Antibody Replacements Against a Bacterial PilZ Domain

The target is a bacterial PilZ domain-containing protein: MLIGEYLMSDDLFERRQAERRYALNFLDYEVISDTDVVLGRGLARTLNVSESGLRLETSQFFEPGQKLRITLGLNNELIQVNGRVINSQPETDDLCSSGIMFLEFDEADRRTYQKHFDALKNAVEQ

The starting antibody Fv, with heavy (HC) and light (LC) chains each numbered sequentially: VH: EVQLLESGGGLVQPGGSLRLSCAASGFTFSSFTMSWVRQAPGKGLELVSDISSSVDDYATYYSDSVKDRFTISRDDSKNTLYLQMNSLRAEDTAVYYCTVTFDLLVDYWGQGTLVTVSS VL: DIQLTQSPSSLSASVGDRVTITCRASQSINYKGVNLLHWYQQKPGKAPKLLIYRTDFLASGVPSRFSGSGSGTDFTLTISSLQPEDFATYYCQHSGKHTRTFGGGTKVEIK

This is the structural model for those sequences.
């Protein structure tokens, strides 16, 4: 079952923050140190995505400030992006969610991500 | 729980046609590439065809062995994948698996449906 | 397109043996340090099951005696101590942008 999430910060005048879209994508991640040493690995799912980040669902808790190297498959395409954990919270007894802000984007990967985000935006409006 | 249930297999004469279906549940069907993979008796696995999601404009790919004879399609409103098989040949005899690829990383497979092409 | 060549095509081994299976890609499949080379286990009459994804990540529920390694064109599946339930056929598979390619398979038989 899909759980939809719209922008919840609707202002009376204008929206002020990055638009979020519900998405269920698998990704793999590597927890990396500030010197890019791999400290851990795993699979995750996205709960929602925006132009500047995503929210992950995982079985393990990430500490705010941790760096992740994320490999995300978008249909027939693959991108890789570094991110920083902004916040984390329990969702169920077994699952956590974490907000991730993208740190750097290869330009080709950014175009690929934007294409997917735009298509997801159109699909939700149906 | 991801579930894929193939149907439509059976015995058919050479030159005949058959349509396979795959009912999907437990995931957002419209978001993922769907595929047909087949396995002839005693042989290895062979990709038959892929169909992407709307992100890639439902792009399709066919192996050379089935190109121009088979047509893959999907109905996202019914969570169903199809394979229309025309001009069937004896070498098309195989178990046909419906598969979903979660972002190129994780695949799920149905139980398969047997297609036998024999006179 | 990418071709995958598995070696050997079959082998006989005893419980407890170390088993090594190789998969060679016809050209490098490395993309930004990522090699989308997966390993599947298939038992007679069953659909293939994912064993290892992206070269060396174990799929959920897969015993630690299984491991994967490699990069570029040369990849290896290793079973450190073969168990009775490991007698099966193993396939490598590459997921490309528009193609999915399987190796020819390696049948592991009891000696």
């Amino acid at each position: 079952m899909l759980i939809g999430e719209y922008l919840m910060s609707d202002d009376l005048f204008e929206r002020r923050q990055a638009e979020r879209r519900y998405a269920l994508n698998f990704l793999d991640y590597e927890v990396i140190s500030d010197t890019d040493v791999v400290l851990g690995r795993g699979l995750a799912r996205t709960l929602n995505v925006s132009e500047s980040g995503l929210r992950l669902e995982t079985s393990q808790f990430f500490e705010p400030g941790q760096k992740l190297r994320i490999t995300l498959g978008l249909n027939n395409e693959l991108i890789q992006v570094n991110g920083r954990v902004i916040n984390s919270q329990p969702e169920t007894d077994d699952l956590c969610s974490s907000g991730i802000m993208f740190l750097e984007f290869d330009e080709a990967d950014r175009r690929t991500y934007q294409k997917h985000f735009d298509a997801l935006k159109n699909a939700v409006e149906q | 729980e991801v579930q894929l249930l193939e149907s439509g297999g059976g015995l058919v004469q050479p030159g005949g046609s058959l349509r396979l279906s795959c009912a999907a549940s437990g995931f957002t069907f419209s978001s993922f590439t769907m595929s047909w993979v087949r396995q002839a008796p005693g042989k290895g696995l062979e990709l038959v065809s892929d169909i992407s999601s709307s992100v890639d404009d439902y792009a399709t790919y066919y192996s050379d062995s089935v190109k121009d004879r088979f047509t893959i399609s999907r109905d996202d409103s019914k969570n169903t994948l199809y394979l229309q098989m025309n001009s069937l040949r004896a070498e098309d005899t195989a178990v046909y698996y419906c598969t979903v690829t979660f972002d190129l990383l994780v695949d799920y497979w149905g139980q398969g449906t047997l297609v036998t092409v024999s006179s | 397109d990418i071709q995958l060549t598995q070696s050997p095509s079959s082998l006989s081994a005893s419980v407890g043996d170390r088993v090594t299976i190789t998969c060679r890609a016809s050209q490098s499949i490395n993309y930004k340090g990522v090699n989308l080379l997966h390993w599947y286990q298939q038992k007679p009459g069953k659909a293939p099951k994912l064993l290892i994804y992206r070269t060396d990540f174990l799929a959920s529920g897969v015993p630690s005696r299984f491991s994967g390694s490699g990069s570029g064109t040369d990849f290896t599946l290793t079973i450190s101590s073969l168990q009775p339930e490991d007698f099966a056929t193993y396939y490598c598979q590459h997921s490309g942008k528009h193609t999915r390619t399987f190796g020819g398979g390696t049948k592991v038989e009891i000696k």

All structures and binding outcomes here are computed rather than measured.

HC S52 grazes target N75, and LC F57 rests on target D28 and R41. If we make HC S52R + LC F57W, do we lose predicted affinity? No, it is about the same, and the starting design remains the parent. In a shifted pose, R52 meets target N76 and W57 covers target R41, G42 and L43. The larger side chains fit without evident benefit.

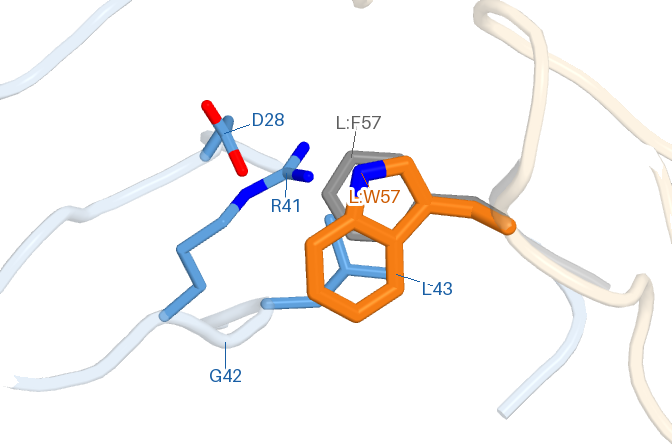
LC F57W near target D28, R41 and L43, with the old side chain gray, the new one orange and the target blue. In every panel, a dashed line is a polar contact in that particular model; a bond that most other predictions lack is treated as absent in the text.

HC D56 lies near the like-charged target E77, HC D103 against target N25 and G73, and LC Y31 on target L78. What is the expected affinity change for HC D56N + HC D103N + LC Y31R? An increase, and this candidate becomes the parent. The pose shifts, with N103 hydrogen bonding to target N25 and the backbone of F26 and G73. R31 keeps the L78 contact and bonds to the target N76 backbone. Relieved repulsion at HC 56 and new backbone bonds probably share the credit.

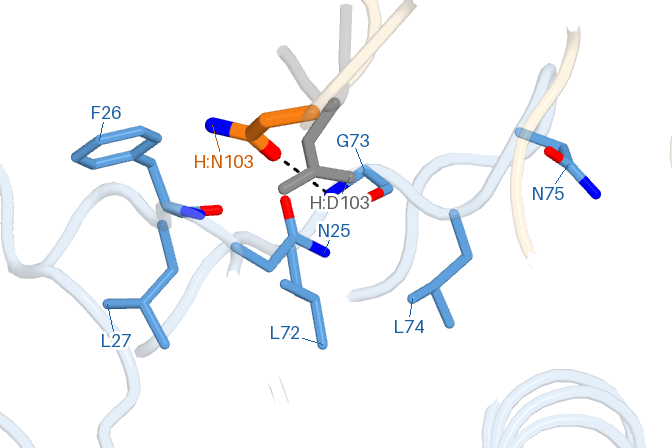
HC D103N near target N25, F26 and G73.

HC T28 brushes target L120 and A123, HC N103 holds those backbone bonds, and HC L104 contacts target G73, N76 and L78. Tighter or looser predicted binding after HC T28Y + HC N103Y + HC L104Q? Looser. Y28 reaches target Y22, Y103 reaches target H116, and Q104 bonds to the target F26 backbone. But the pose moves and HC T33 loses its bonds to target N75, so added bulk may disrupt the polar network.

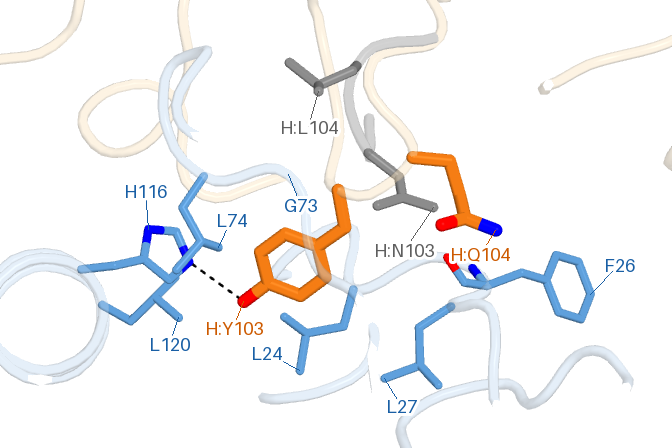
HC N103Y + HC L104Q near target F26, G73 and H116.

HC V55 leans on target K115 and H116, while LC K32 and LC R54 form salt bridges with target D109 and D28, respectively. If we make HC V55A + LC K32A + LC R54Q, do we lose predicted affinity? Yes, it falls sharply. No reliable pose emerges, though removing two charge pairs is a plausible cause.

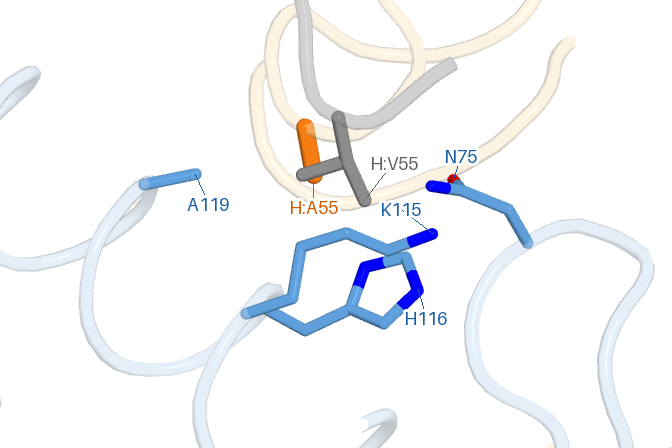
HC V55A near target K115 and H116.

HC S31 skims target N75 and L120, HC N103 bonds to the target backbone, and LC H98 skims target N76. What is the expected affinity change for HC S31Q + HC N103M + LC H98N? A decrease. Q31 gains contact with target L120, while N98 touches nothing consistently. M103 sits against target F26 and L27 but cannot reproduce the amide's hydrogen bonds, a likely cost.

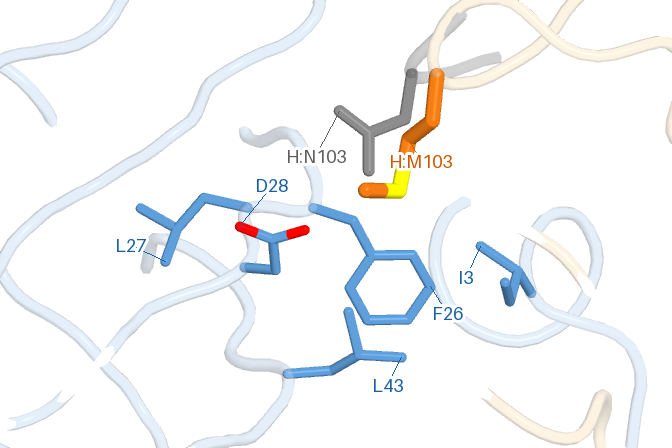
HC N103M near target F26 and L27.

HC F32 lightly touches target L24, N25 and N75, framework residue LC Y53 rests on target L43, and LC H98 grazes target N76. Tighter or looser predicted binding after HC F32L + LC Y53V + LC H98Y? Neither, really, so the parent stays. The pose shifts, L32 and V53 make only faint contact, and Y98 makes nothing lasting. The original rings seem dispensable here.

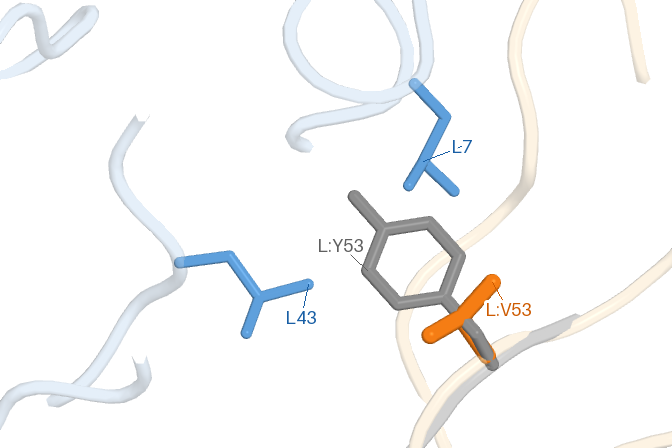
LC Y53V near target L7 and L43.

HC S31 sits at the fringe of target N75 and L120, and LC F57 lies against target R41. If we make HC S31D + LC F57L, do we lose predicted affinity? Yes, it falls. Both new residues make scant contact, and HC N103 and LC R31 each lose a hydrogen bond. An aromatic face may suit the arginine better than leucine does, and aspartate may be unwelcome near target L120.

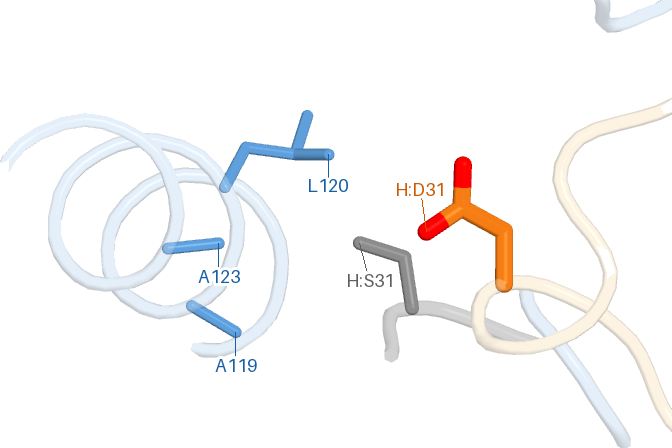
HC S31D near target A119, L120 and A123.

HC F27 brushes target L24, HC T28 brushes target L120 and A123, and LC R54 pairs with target D28. What is the expected affinity change for HC F27P + HC T28R + LC R54Y? A large decrease, with no trustworthy pose. The D28 salt bridge is again removed, although proline could also distort the first HC loop.

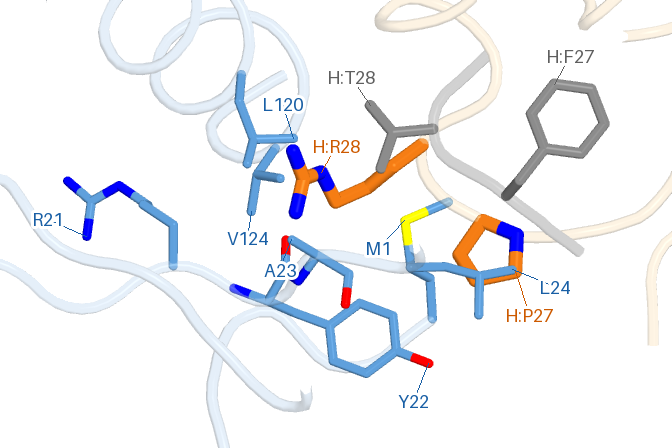
HC F27P + HC T28R near target Y22, L24 and L120, overlaid on the parent's pose.

HC F32 has only glancing contacts around target N25, while HC L104 nestles against target G73, N76 and L78. Tighter or looser predicted binding after HC F32Y + HC L104H? Looser. Y32 bonds to target N25 and H104 to the target E77 backbone, but HC N103 loses its bond to N25. The new polar groups may compete with a better arrangement.

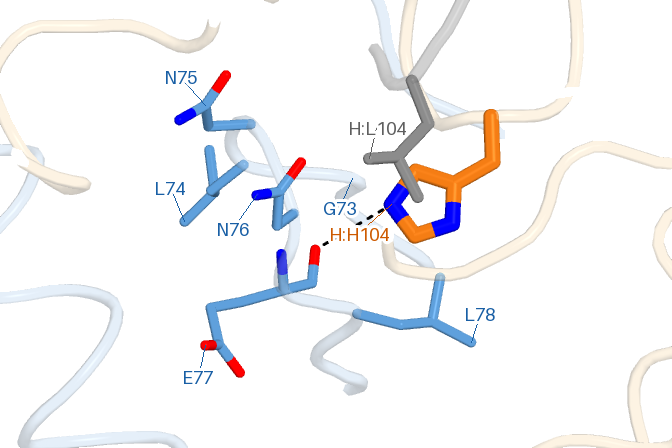
HC L104H near target G73, E77 and L78.

HC S52 hardly reaches target N75, HC D107 has no stable contact, and LC Y53 lies on target L43. If we make HC S52E + HC D107Q + LC Y53N, do we lose predicted affinity? No, we gain it, and all three replacements enter the parent. E52 presses against target N75 and N76 and bonds to the latter, while neighboring HC S53 adds a bond to N75. Q107 and N53 make little or no contact, so a closer fit around the asparagines is the likeliest explanation.

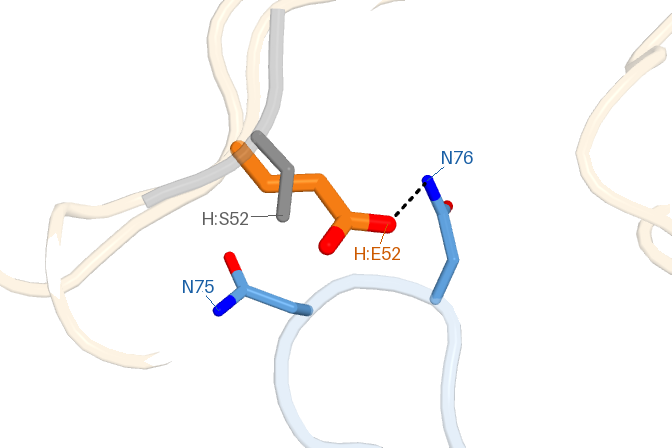
HC S52E near target N75 and N76.

HC F32 grazes target L24 and N75, and HC Y108 has no regular target partner. What is the expected affinity change for HC F32Y + HC Y108K? A decrease. K108 finds no partner either. Y32 bonds to target L24 and N25, but HC N103 again loses its N25 bond, and HC S53 loses one to target N75. The repeat suggests that the tyrosine hydroxyl interferes.

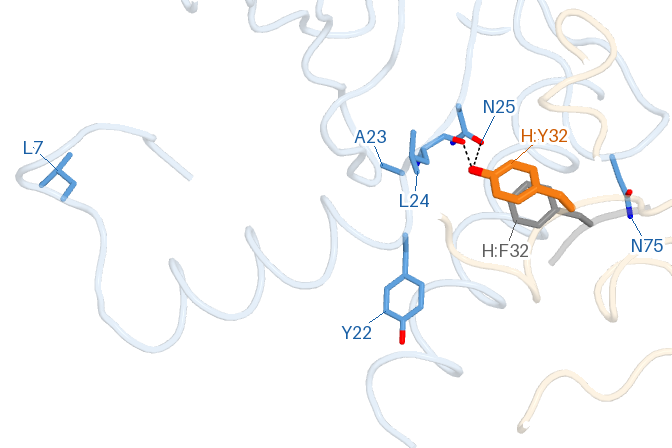
HC F32Y near target L24, N25 and N75.

HC N56 skims target N75 and E77, LC K32 engages target L78, Q80 and D109, and LC R54 pairs with target D28. Tighter or looser predicted binding after HC N56L + LC K32I + LC R54G? Much looser, and no dependable pose is found. Neither isoleucine nor glycine can form a salt bridge, which probably matters, though the replacements cannot be judged separately.

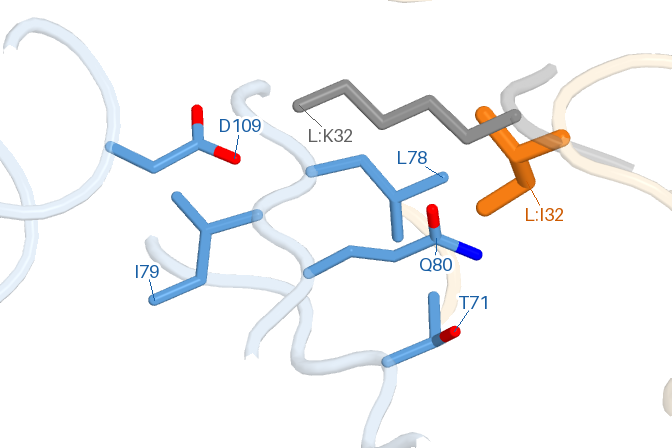
LC K32I near target L78, Q80 and D109, overlaid on the parent's pose.

HC E52 and LC H98 both hydrogen bond to target N76, while LC S60 has no steady contact. If we make HC E52Q + LC S60T + LC H98P, do we lose predicted affinity? Yes, it drops. T60 stays clear of the target, both bonds to N76 vanish, and Q52 no longer packs against target N75. A looser hold on this loop may be responsible.

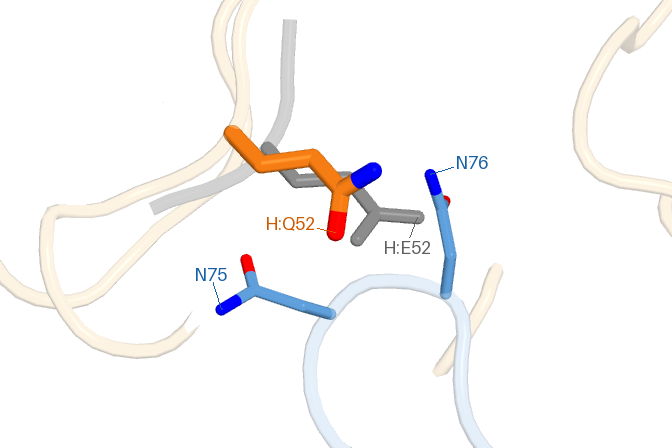
HC E52Q near target N75 and N76.

HC S31 grazes target N75, HC E52 contacts target N75 and N76, and HC N103 bonds to target N25, F26 and G73. What is the expected affinity change for HC S31N + HC E52D + HC N103D? A large decrease. In a shifted pose, N31 makes little contact, the shorter D52 keeps only a bond to N76, and D103 keeps only the bond to F26. Unlike asparagine, a charged aspartate side chain cannot donate hydrogen bonds to backbone carbonyls, which may explain part of the loss.

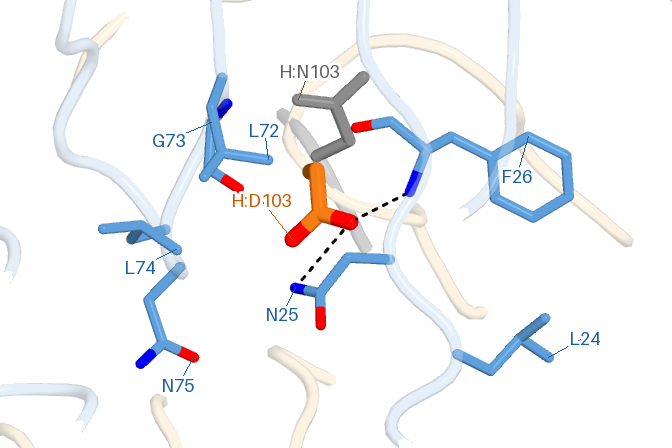
HC N103D near target N25, F26 and G73.

HC S53 bonds to target N75, HC N103 to the target backbone, and LC D56 forms a salt bridge with target R41. Tighter or looser predicted binding after HC S53L + HC N103D + LC D56Y? Far looser, without a credible pose to inspect. Each replacement alters a group making a polar contact, so any could contribute.

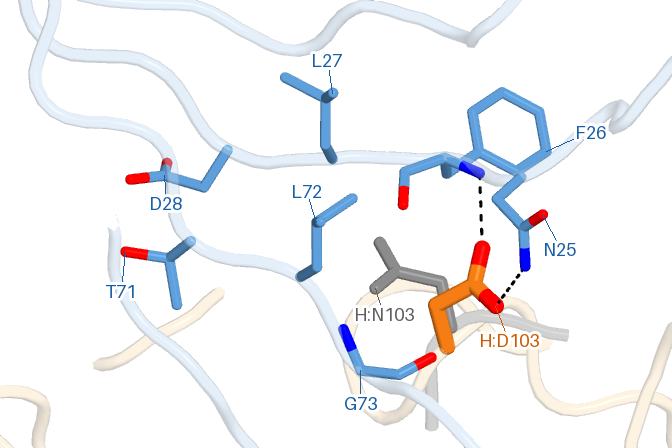
HC N103D near target N25, F26 and G73.

HC S31 only just reaches target N75, while HC E52 lies against it and bonds to target N76. If we make HC S31I + HC E52I, do we lose predicted affinity? No, we gain it, making this candidate the parent. I31 fits against H116, A119 and L120 on a target helix and makes a backbone bond with N75. I52 still packs on N75, so the glutamate's charge appears unnecessary. Covering the helix's nonpolar face probably helps.

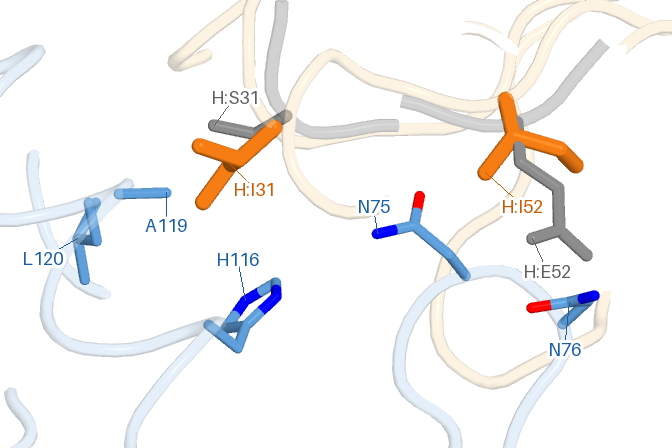
HC S31I + HC E52I near target N75, H116, A119 and L120.

HC I31 covers that helical patch, and HC N56 now bonds to target N75. What is the expected affinity change for HC I31N + HC N56P? A large decrease. N31 merely brushes target N75 and L120, P56 loses steady contact, and HC T28 comes away from L120. Lost nonpolar packing is a likely cause, though proline may also strain its loop.

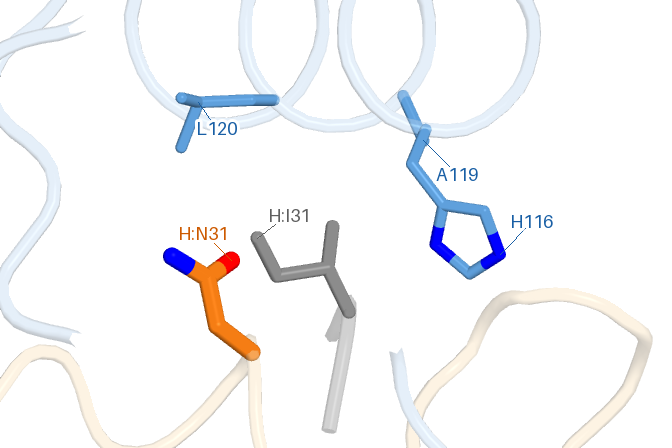
HC I31N near target H116, A119 and L120.

The best design therefore carries HC S31I + HC S52I + HC D56N + HC D103N + HC D107Q + LC Y31R + LC Y53N. It is predicted to bind far better than the starting design, with moderate confidence in the modelled interface.

Its sequence is: VH: EVQLLESGGGLVQPGGSLRLSCAASGFTFSIFTMSWVRQAPGKGLELVSDIISSVNDYATYYSDSVKDRFTISRDDSKNTLYLQMNSLRAEDTAVYYCTVTFNLLVQYWGQGTLVTVSS VL: DIQLTQSPSSLSASVGDRVTITCRASQSINRKGVNLLHWYQQKPGKAPKLLINRTDFLASGVPSRFSGSGSGTDFTLTISSLQPEDFATYYCQHSGKHTRTFGGGTKVEIK

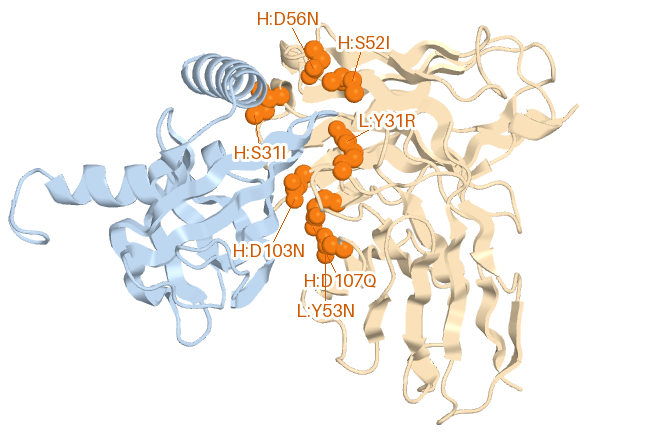
The final complex, with the target pale blue, the binder pale orange and the replaced side chains as orange spheres.

The predictions favor a binder that surrounds the target's N75–N76 loop, using small polar residues at HC 33, 53 and 56 and a side chain at HC 52 that packs against N75. They favor asparagine at HC 103 for the backbone around target N25, F26 and G73, leucine beside it at HC 104, and nonpolar isoleucine at HC 31 for the helix bearing target L120. On the light chain, they favor R31 by target N76 and L78, an aromatic at 57, and the charges of K32, R54 and D56 opposite target D109, D28 and R41.

The predictions argue against removing those salt bridges, replacing HC N103, placing an amide or acid at HC 31, or introducing tyrosine at HC 32. Since every candidate combines replacements, these preferences remain inferences from recurring patterns and modelled contacts.